# Editing an antibody against the DAC domain of DisA

The binder covers an arginine-rich surface of loops, helix and strands on the DAC domain of Clostridium botulinum DNA integrity scanning protein DisA. All structures and binding changes here are computed predictions, not measurements.

Target: DKELMNILKIMAPGTPLREGLENILRAKTGGLLILGDSDQILKLVDGGFKINSEYSPSYVYELAKMDGSIVLSSDLKKILCANAQLIPDSSIPTFETGTRHRTADRVAKQTGAIVIAISQRRNIITVYKGGIKYVLRDS

Starting antibody Fv: VH: QVQLVQSGAEVKKPGASVKVSCKASGYTFTNFDIHWVRQAPGQGLEWMGYIEPGSGNTKYNEKFRGKATMTSDTSASTAYMELSSLRSDDTAVYYCARPKPYEDYLDYWGQGTTVTVSS VL: DIVMTQSPSTLSASVGDRVTITCKASQDIYEELAWYQQKPGKAPKLLISDADTLESGVPSRFSGSGSGTEFTLTISSLQPDDFATYFCQQYYGEPYTFGQGTKLEIK

H: and L: mark heavy and light chain residues, numbered sequentially along each chain; target residues have no prefix. Each step edits the current lead, the best design so far.

## Step 1: H:Glu52 to Tyr, H:Glu103 to Pro

Q: Do these edits weaken the predicted interaction?

A: Yes, severely. H:Glu52 in CDR-H2 forms salt bridges with Arg102 and Arg106, as H:Glu103 in CDR-H3 does with Arg100 and Arg121. Losing both charges may be responsible, but the variant cannot be placed reliably.

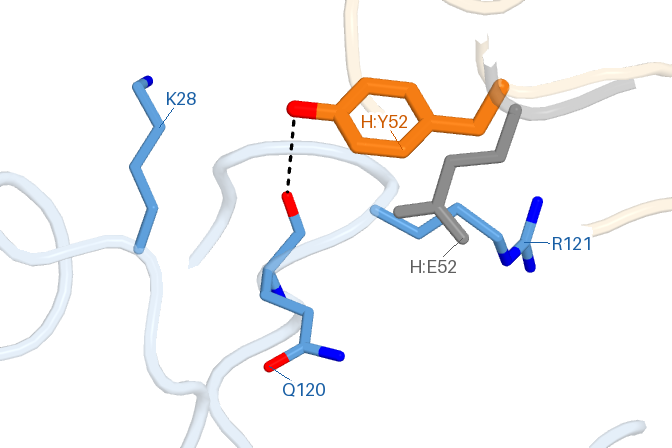
H:Glu52 to Tyr near Lys28, Gln120 and Arg121, with the old binder overlaid on the new pose (old side chain gray, new orange, target blue). Dashes in these pictures mark polar contacts in a single prediction; the text goes by what most predictions agree on, which may be fewer bonds.

## Step 2: H:Asp33 to Trp, H:Ser55 to Tyr, H:Glu103 to His

Q: Is this variant expected to keep, gain or lose binding?

A: Likely to lose heavily. Rings replace two arginine-pairing acids, including Arg102's partner H:Asp33, and a serine that makes a backbone hydrogen bond with Ser90. Lost charge or crowding could be the cause; the new contacts are uncertain.

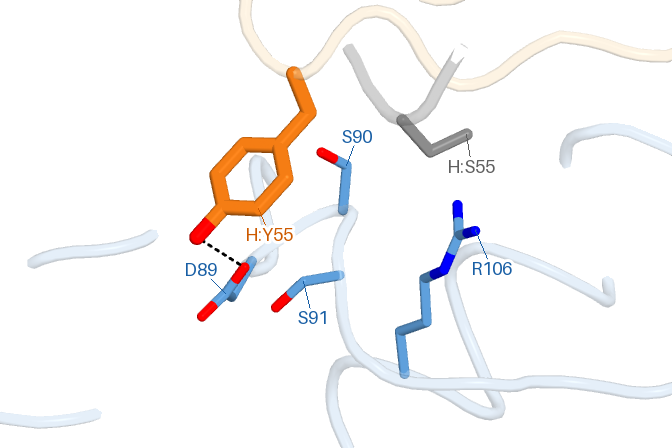
H:Ser55 to Tyr near Asp89, Ser90, Ser91 and Arg106.

## Step 3: H:Ser55 to Leu, H:Glu103 to Tyr, H:Asp104 to His, H:Tyr105 to Gln

Q: Is predicted binding better or worse than the current lead's?

A: Far worse, with no trustworthy pose. Besides the Ser90 contact and H:Glu103's salt bridges, the edits endanger H:Asp104's hydrogen bond to the Thr99 backbone. H:Tyr105 has no lasting contact to lose.

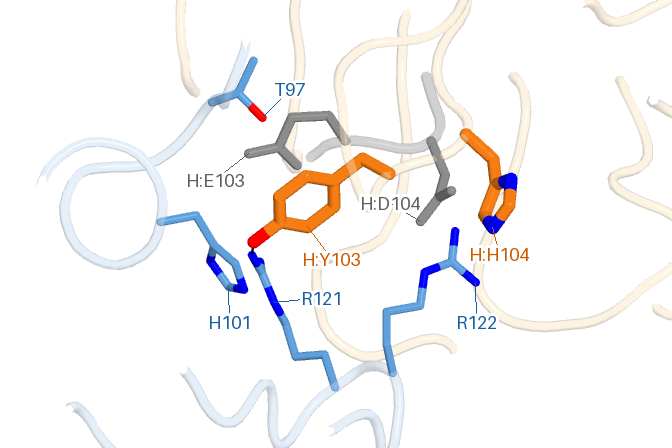
H:Glu103 to Tyr and H:Asp104 to His near Thr97, His101, Arg121 and Arg122, old binder overlaid.

## Step 4: H:Ser55 to Leu, H:Asp104 to His

Q: Would you keep this variant or drop it?

A: Drop it; predicted binding suffers greatly. Even with H:Glu103 intact, the pose is unreliable, suggesting that at least one of these small polar residues matters beside Ser90 or Thr99.

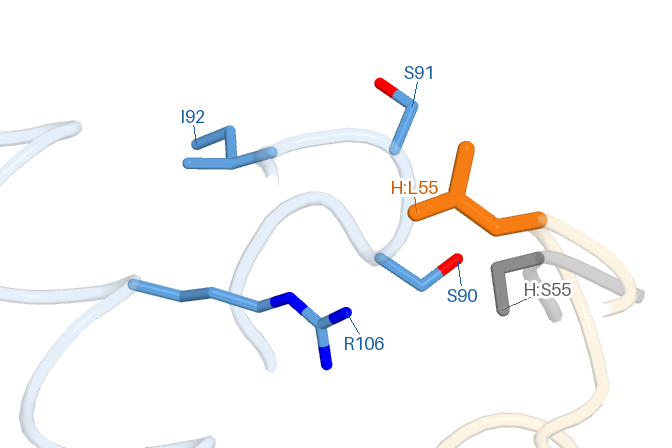
H:Ser55 to Leu near Ser90, Ser91, Ile92 and Arg106.

## Step 5: H:Asp33 to Trp, H:Tyr102 to Trp, H:Glu103 to Asp, H:Tyr105 to Trp

Q: Does this set weaken the modelled interaction?

A: Yes, greatly. H:Tyr102 nestles against Leu32, Gly68, Arg100 and Thr103 and hydrogen-bonds to the Leu86 backbone. Tryptophan may fit poorly there, but four edits and an uncertain pose leave the cause open.

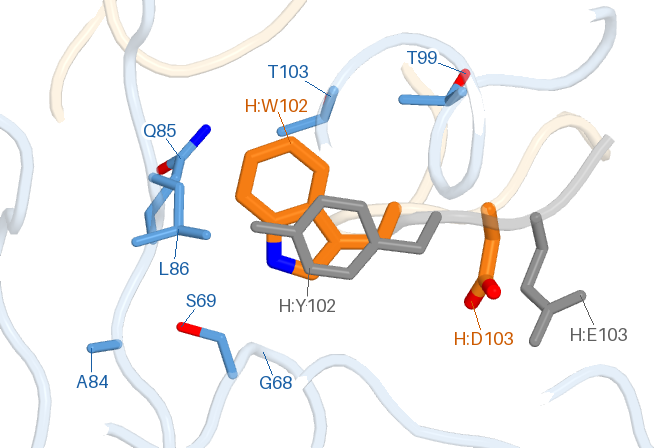
H:Tyr102 to Trp and H:Glu103 to Asp near Gly68, Leu86, Thr99 and Thr103.

## Step 6: H:Asn31 to His, H:Asp104 to Ser, L:Glu32 to Tyr

Q: Should we expect binding to hold, rise or fall?

A: Likely to fall sharply. H:His31 stays beside Gln85 and Ile87, but H:Ser104 loses the Thr99 bond, and L:Tyr32 trades salt bridges with Arg121 and Arg122 for Gln120 contacts. H:Glu103's bridges also vanish, pointing to lost charge pairing.

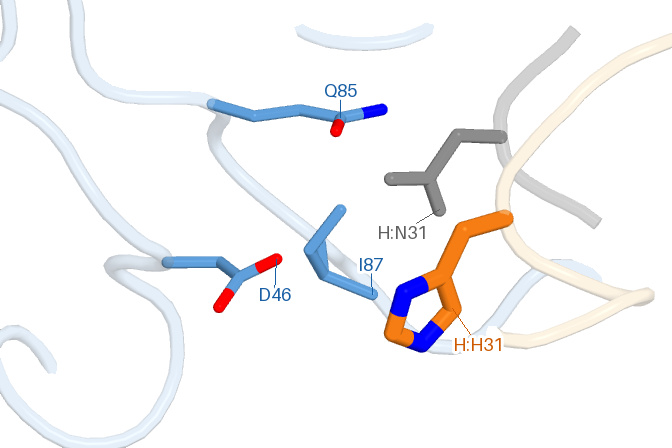
H:Asn31 to His near Asp46, Gln85 and Ile87.

## Step 7: H:Asn31 to His, L:Glu32 to Asp

Q: Does this pair leave predicted binding better or worse?

A: Better; it becomes the current lead. In CDR-H1, histidine keeps the Ile87 contact without asparagine's Gln85 hydrogen bond. In CDR-L1, the shorter acid retains both salt bridges. H:Tyr50 now meets Arg102 and L:Glu31 meets Arg121, suggesting a closer fit that cannot be credited to either edit alone.

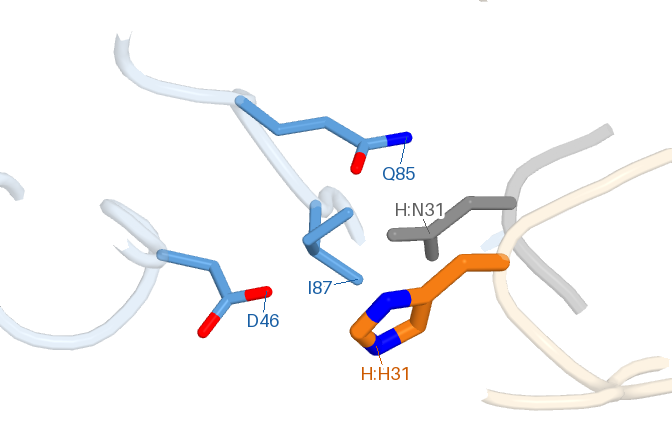
H:Asn31 to His beside Asp46, Gln85 and Ile87.

## Step 8: H:Phe29 to Leu, L:Tyr30 to Gly, L:Gly93 to Ala

Q: Keep these edits or drop them?

A: Drop them; computed binding suffers. Glycine removes L:Tyr30's contact with Arg122, while the other two positions make no steady contact. Elsewhere, H:Tyr50 releases Arg102 and H:Glu103 loses its Arg121 bridge, perhaps outweighing new bonds to Thr99, Ser90 and Asp67.

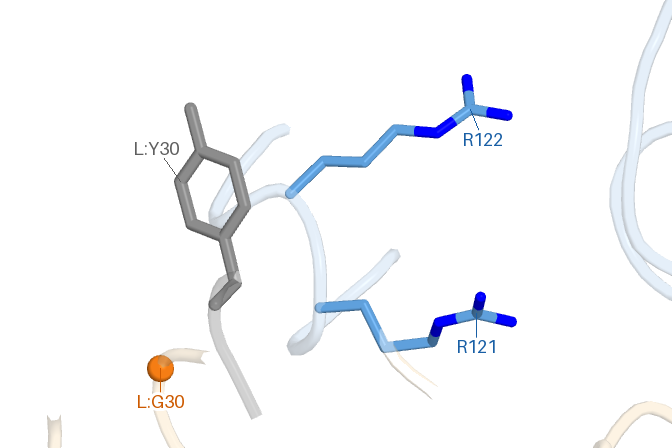
L:Tyr30 to Gly near Arg121 and Arg122.

## Step 9: H:Thr30 to Ser, L:Glu94 to Leu

Q: Do these edits loosen the predicted interaction?

A: Yes. L:Leu94 in CDR-L3 rests on Thr97, which glutamate only grazes, and H:Ser30 makes no lasting contact. Losses elsewhere, at Arg102, Ser90 and Gly98, may explain the decline.

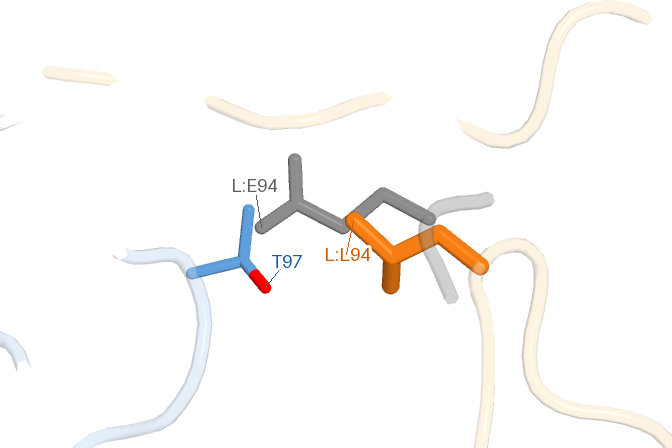
L:Glu94 to Leu beside Thr97.

## Step 10: H:Glu103 to Lys, L:Asp32 to Glu

Q: Is this variant predicted to keep, gain or lose binding?

A: Likely to keep it; the current lead stays. Lysine gives up two salt bridges and brings positive charge near Arg100, while L:Glu32 bridges only Arg122. Small gains at Ser90 and Thr97 hardly explain this tolerance, but H:Glu103 appears dispensable here.

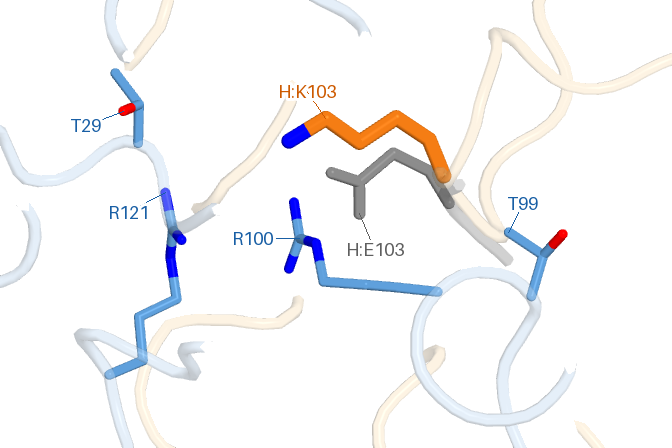
H:Glu103 to Lys near Thr29, Thr99, Arg100 and Arg121.

## Step 11: H:Glu103 to Lys, L:Asp50 to Trp

Q: Is modelled binding better or worse?

A: Much worse, and the pose is uncertain. L:Asp50 in CDR-L2 pairs with Arg121. Since step 10 tolerates the lysine, suspicion falls on tryptophan, or on removing both acids together.

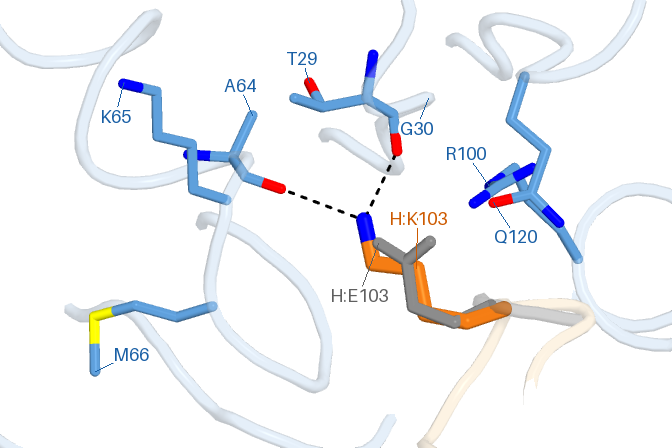
H:Glu103 to Lys near Lys65, Met66, Arg100 and Gln120, old binder overlaid.

## Step 12: H:Pro101 to Leu, L:Tyr30 to Gly, L:Glu94 to Leu

Q: Would you keep this trio?

A: Keep it as the current lead; predicted binding improves. H:Leu101 in CDR-H3 reaches Gln85, where proline makes no steady contact. L:Leu94 meets Thr97, while L:Gly30 gives up Arg122. Both light chain edits occur in earlier losing variants, so H:Leu101 is the likeliest contributor, though never tested alone.

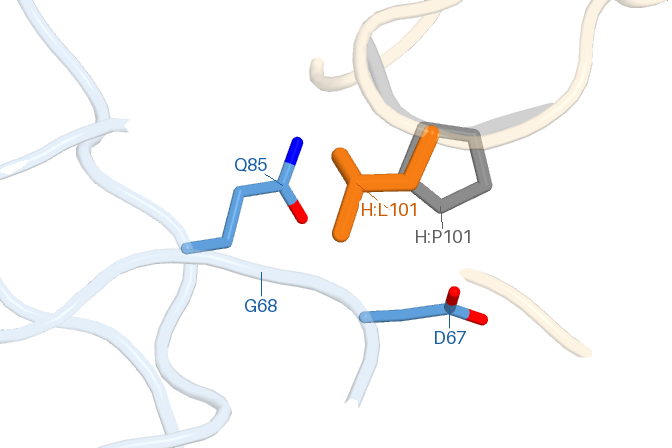
H:Pro101 to Leu near Asp67, Gly68 and Gln85.

## Step 13: H:His31 to Asn, H:Tyr50 to Gln

Q: Does this pair weaken the computed interaction?

A: Yes. Asparagine hydrogen-bonds to Gln85 and Leu86 but lacks histidine's packing against Asp46, Gln85 and Ile87 in the current lead. Glutamine in CDR-H2 loses tyrosine's hydrogen bond and packing with Arg102. One or both rings probably supply useful surface.

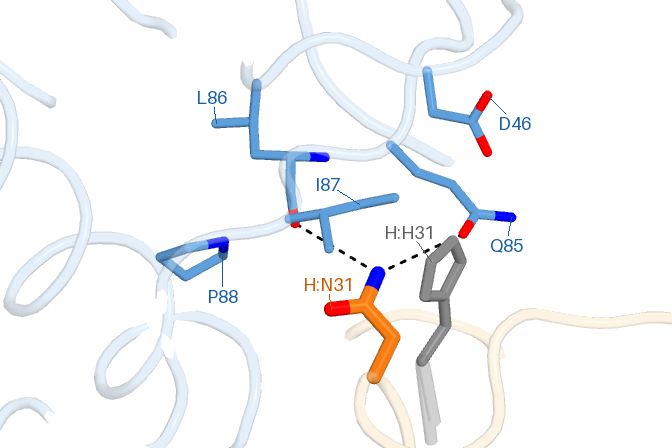
H:His31 to Asn near Asp46, Gln85, Leu86 and Ile87.

## Step 14: H:Phe32 to Ala, H:Asp33 to Gln, H:Tyr102 to Ile

Q: Is binding expected to hold, grow or shrink?

A: Likely to shrink drastically, with no dependable pose. H:Phe32 only brushes Gln85, so likelier causes are losing the charge facing Arg102 or H:Tyr102's ring and hydroxyl.

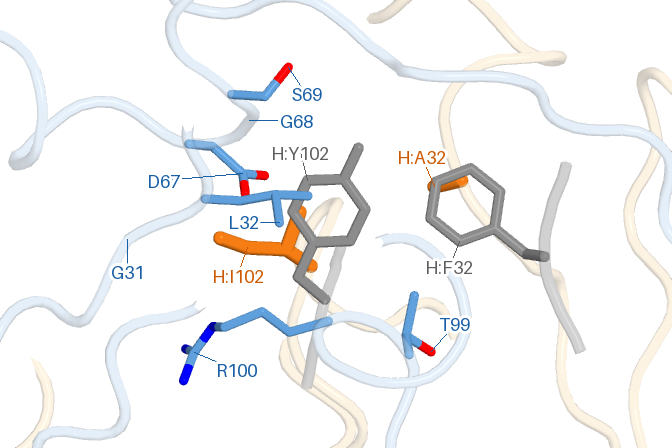
H:Tyr102 to Ile and H:Phe32 to Ala near Leu32, Gly68, Thr99 and Arg100.

## Step 15: L:Asp50 to Phe, L:Tyr91 to Trp

Q: Do larger side chains leave predicted binding better or worse?

A: Worse. Phenylalanine touches Gln120 and Arg121 but cannot form aspartate's salt bridge. Tryptophan loses tyrosine's Arg121 contact and merely skims Arg122. H:Glu103's Arg121 bridge also goes, so added bulk seems a poor substitute for charge.

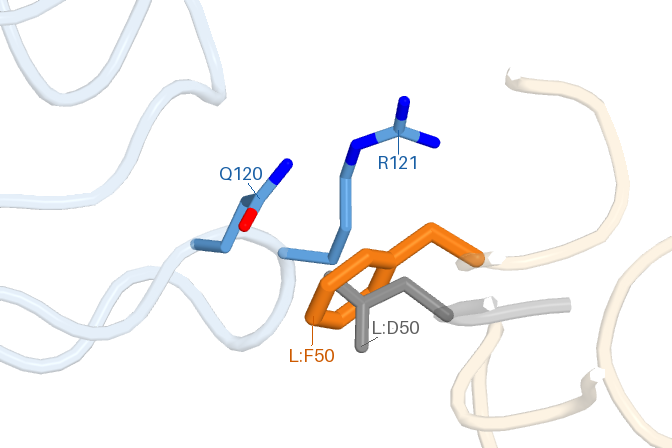
L:Asp50 to Phe beside Gln120 and Arg121.

## Step 16: H:Thr30 to Ser, H:Asp107 to Leu, L:Glu55 to Gln, L:Gly93 to Ala

Q: Keep this set or drop it?

A: Keep it; predicted binding improves slightly, and all four edits carry forward. None of these positions contacts the target steadily, so the effect is presumably indirect. H:Lys100 gains a salt bridge with Asp67, while L:Asp50 loses its bridge with Arg121.

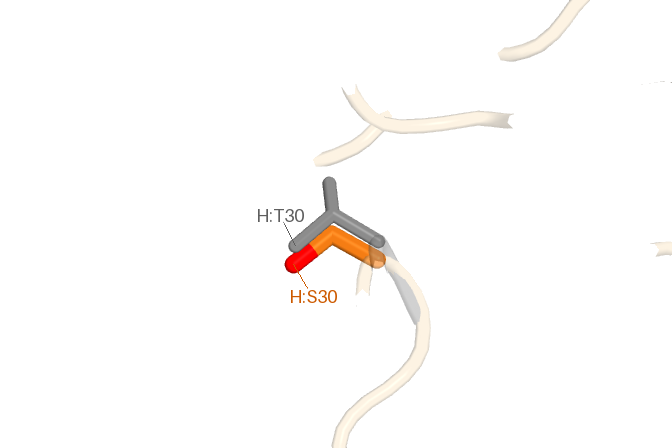
H:Thr30 to Ser, with no target residue close enough to draw.

## Step 17: L:Asp32 to Glu, L:Thr53 to Asp, L:Ala93 to Gly

Q: Do these edits weaken the predicted interaction?

A: No, it is essentially unaffected, and the current lead stays. L:Glu32 bridges only Arg122, L:Asp53 grazes Arg121, and L:Gly93 makes no steady contact. Arg121 exchanges its bridges with L:Asp32 and H:Glu103 for L:Glu31 and L:Asp50, suggesting that neighbouring acids can compensate.

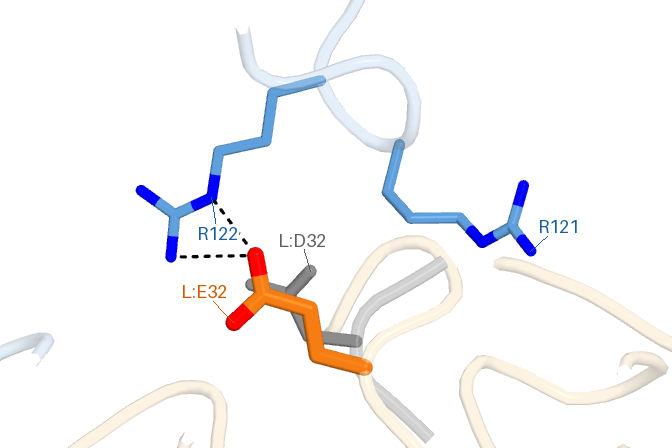
L:Asp32 to Glu near Arg121 and Arg122.

## Step 18: H:Asp33 to Glu, H:Tyr50 to Trp

Q: Is this variant expected to keep, gain or lose binding?

A: Likely to lose it in part. Arg102 retains its salt bridge and ring contact but loses tyrosine's hydrogen bond. That loss, or crowding by two larger residues, may outweigh L:Asp50's regained Arg121 bridge.

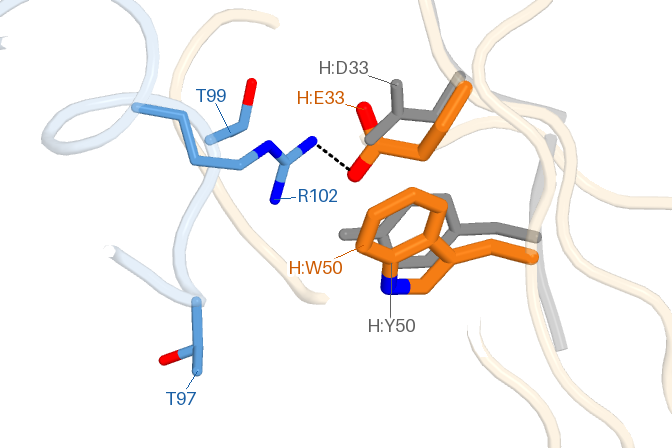
H:Tyr50 to Trp and H:Asp33 to Glu near Thr97, Thr99 and Arg102.

## Step 19: H:Gly54 to Ala, L:Gly30 to Tyr

Q: Is computed binding better or worse than the current lead's?

A: Slightly better, so both edits stay. Alanine, like glycine, only brushes Ser90, while the restored tyrosine lies against Arg122. That contact and L:Asp50's renewed Arg121 bridge may offset L:Tyr92's lost backbone hydrogen bond with Arg122.

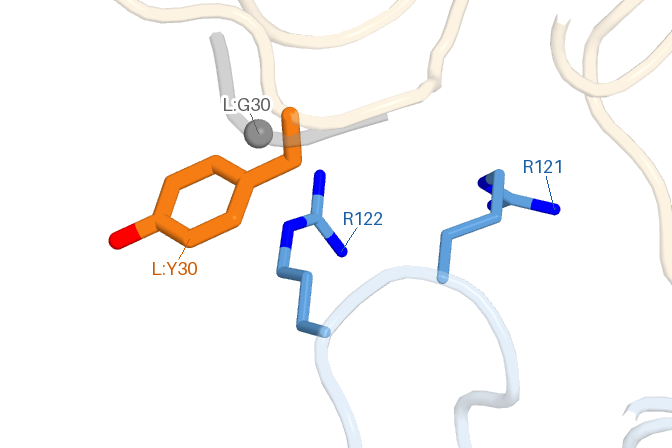
L:Gly30 to Tyr near Arg121 and Arg122.

## The final design

Step 19 gives the best design: VH: QVQLVQSGAEVKKPGASVKVSCKASGYTFSHFDIHWVRQAPGQGLEWMGYIEPASGNTKYNEKFRGKATMTSDTSASTAYMELSSLRSDDTAVYYCARPKLYEDYLLYWGQGTTVTVSS VL: DIVMTQSPSTLSASVGDRVTITCKASQDIYEDLAWYQQKPGKAPKLLISDADTLQSGVPSRFSGSGSGTEFTLTISSLQPDDFATYFCQQYYALPYTFGQGTKLEIK

It is predicted to bind far better than the start, with a confidently modelled interface. Its new residues are H:Ser30, H:His31, H:Ala54, H:Leu101, H:Leu107, L:Asp32, L:Gln55, L:Ala93 and L:Leu94.

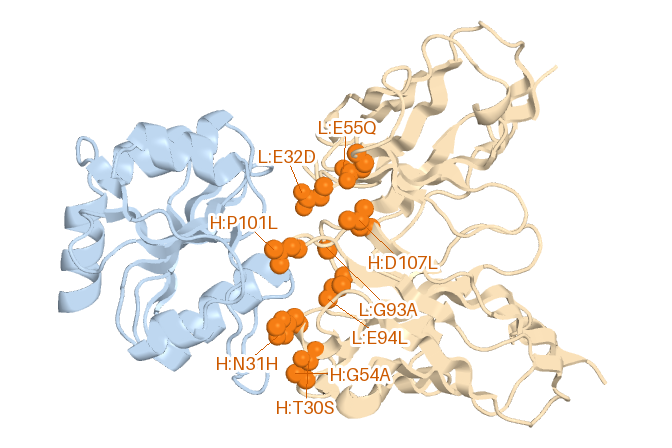
The final complex, with the target pale blue, the binder pale orange and changed side chains as orange spheres.

## What this target wants

The predictions favor acids and tyrosines around the target's arginines. H:Asp33, H:Glu52 and H:Tyr50 surround Arg102. L:Asp32, L:Asp50 and L:Tyr91 hold Arg121, with L:Tyr30 and L:Tyr92 against Arg122. H:Glu103 also pairs with arginines, but appears replaceable in at least one setting.

Elsewhere they favor H:Tyr102 for packing and its Leu86 hydrogen bond, H:His31 beside Ile87, H:Leu101 against Gln85, and small polar residues, H:Ser55 and H:Asp104, facing Ser90 and Thr99.

They disfavor replacing interface acids with bulky rings, enlarging those small polar residues, and substituting H:Tyr50 or H:Tyr102. Because every step combines edits, these single-position preferences remain inferences.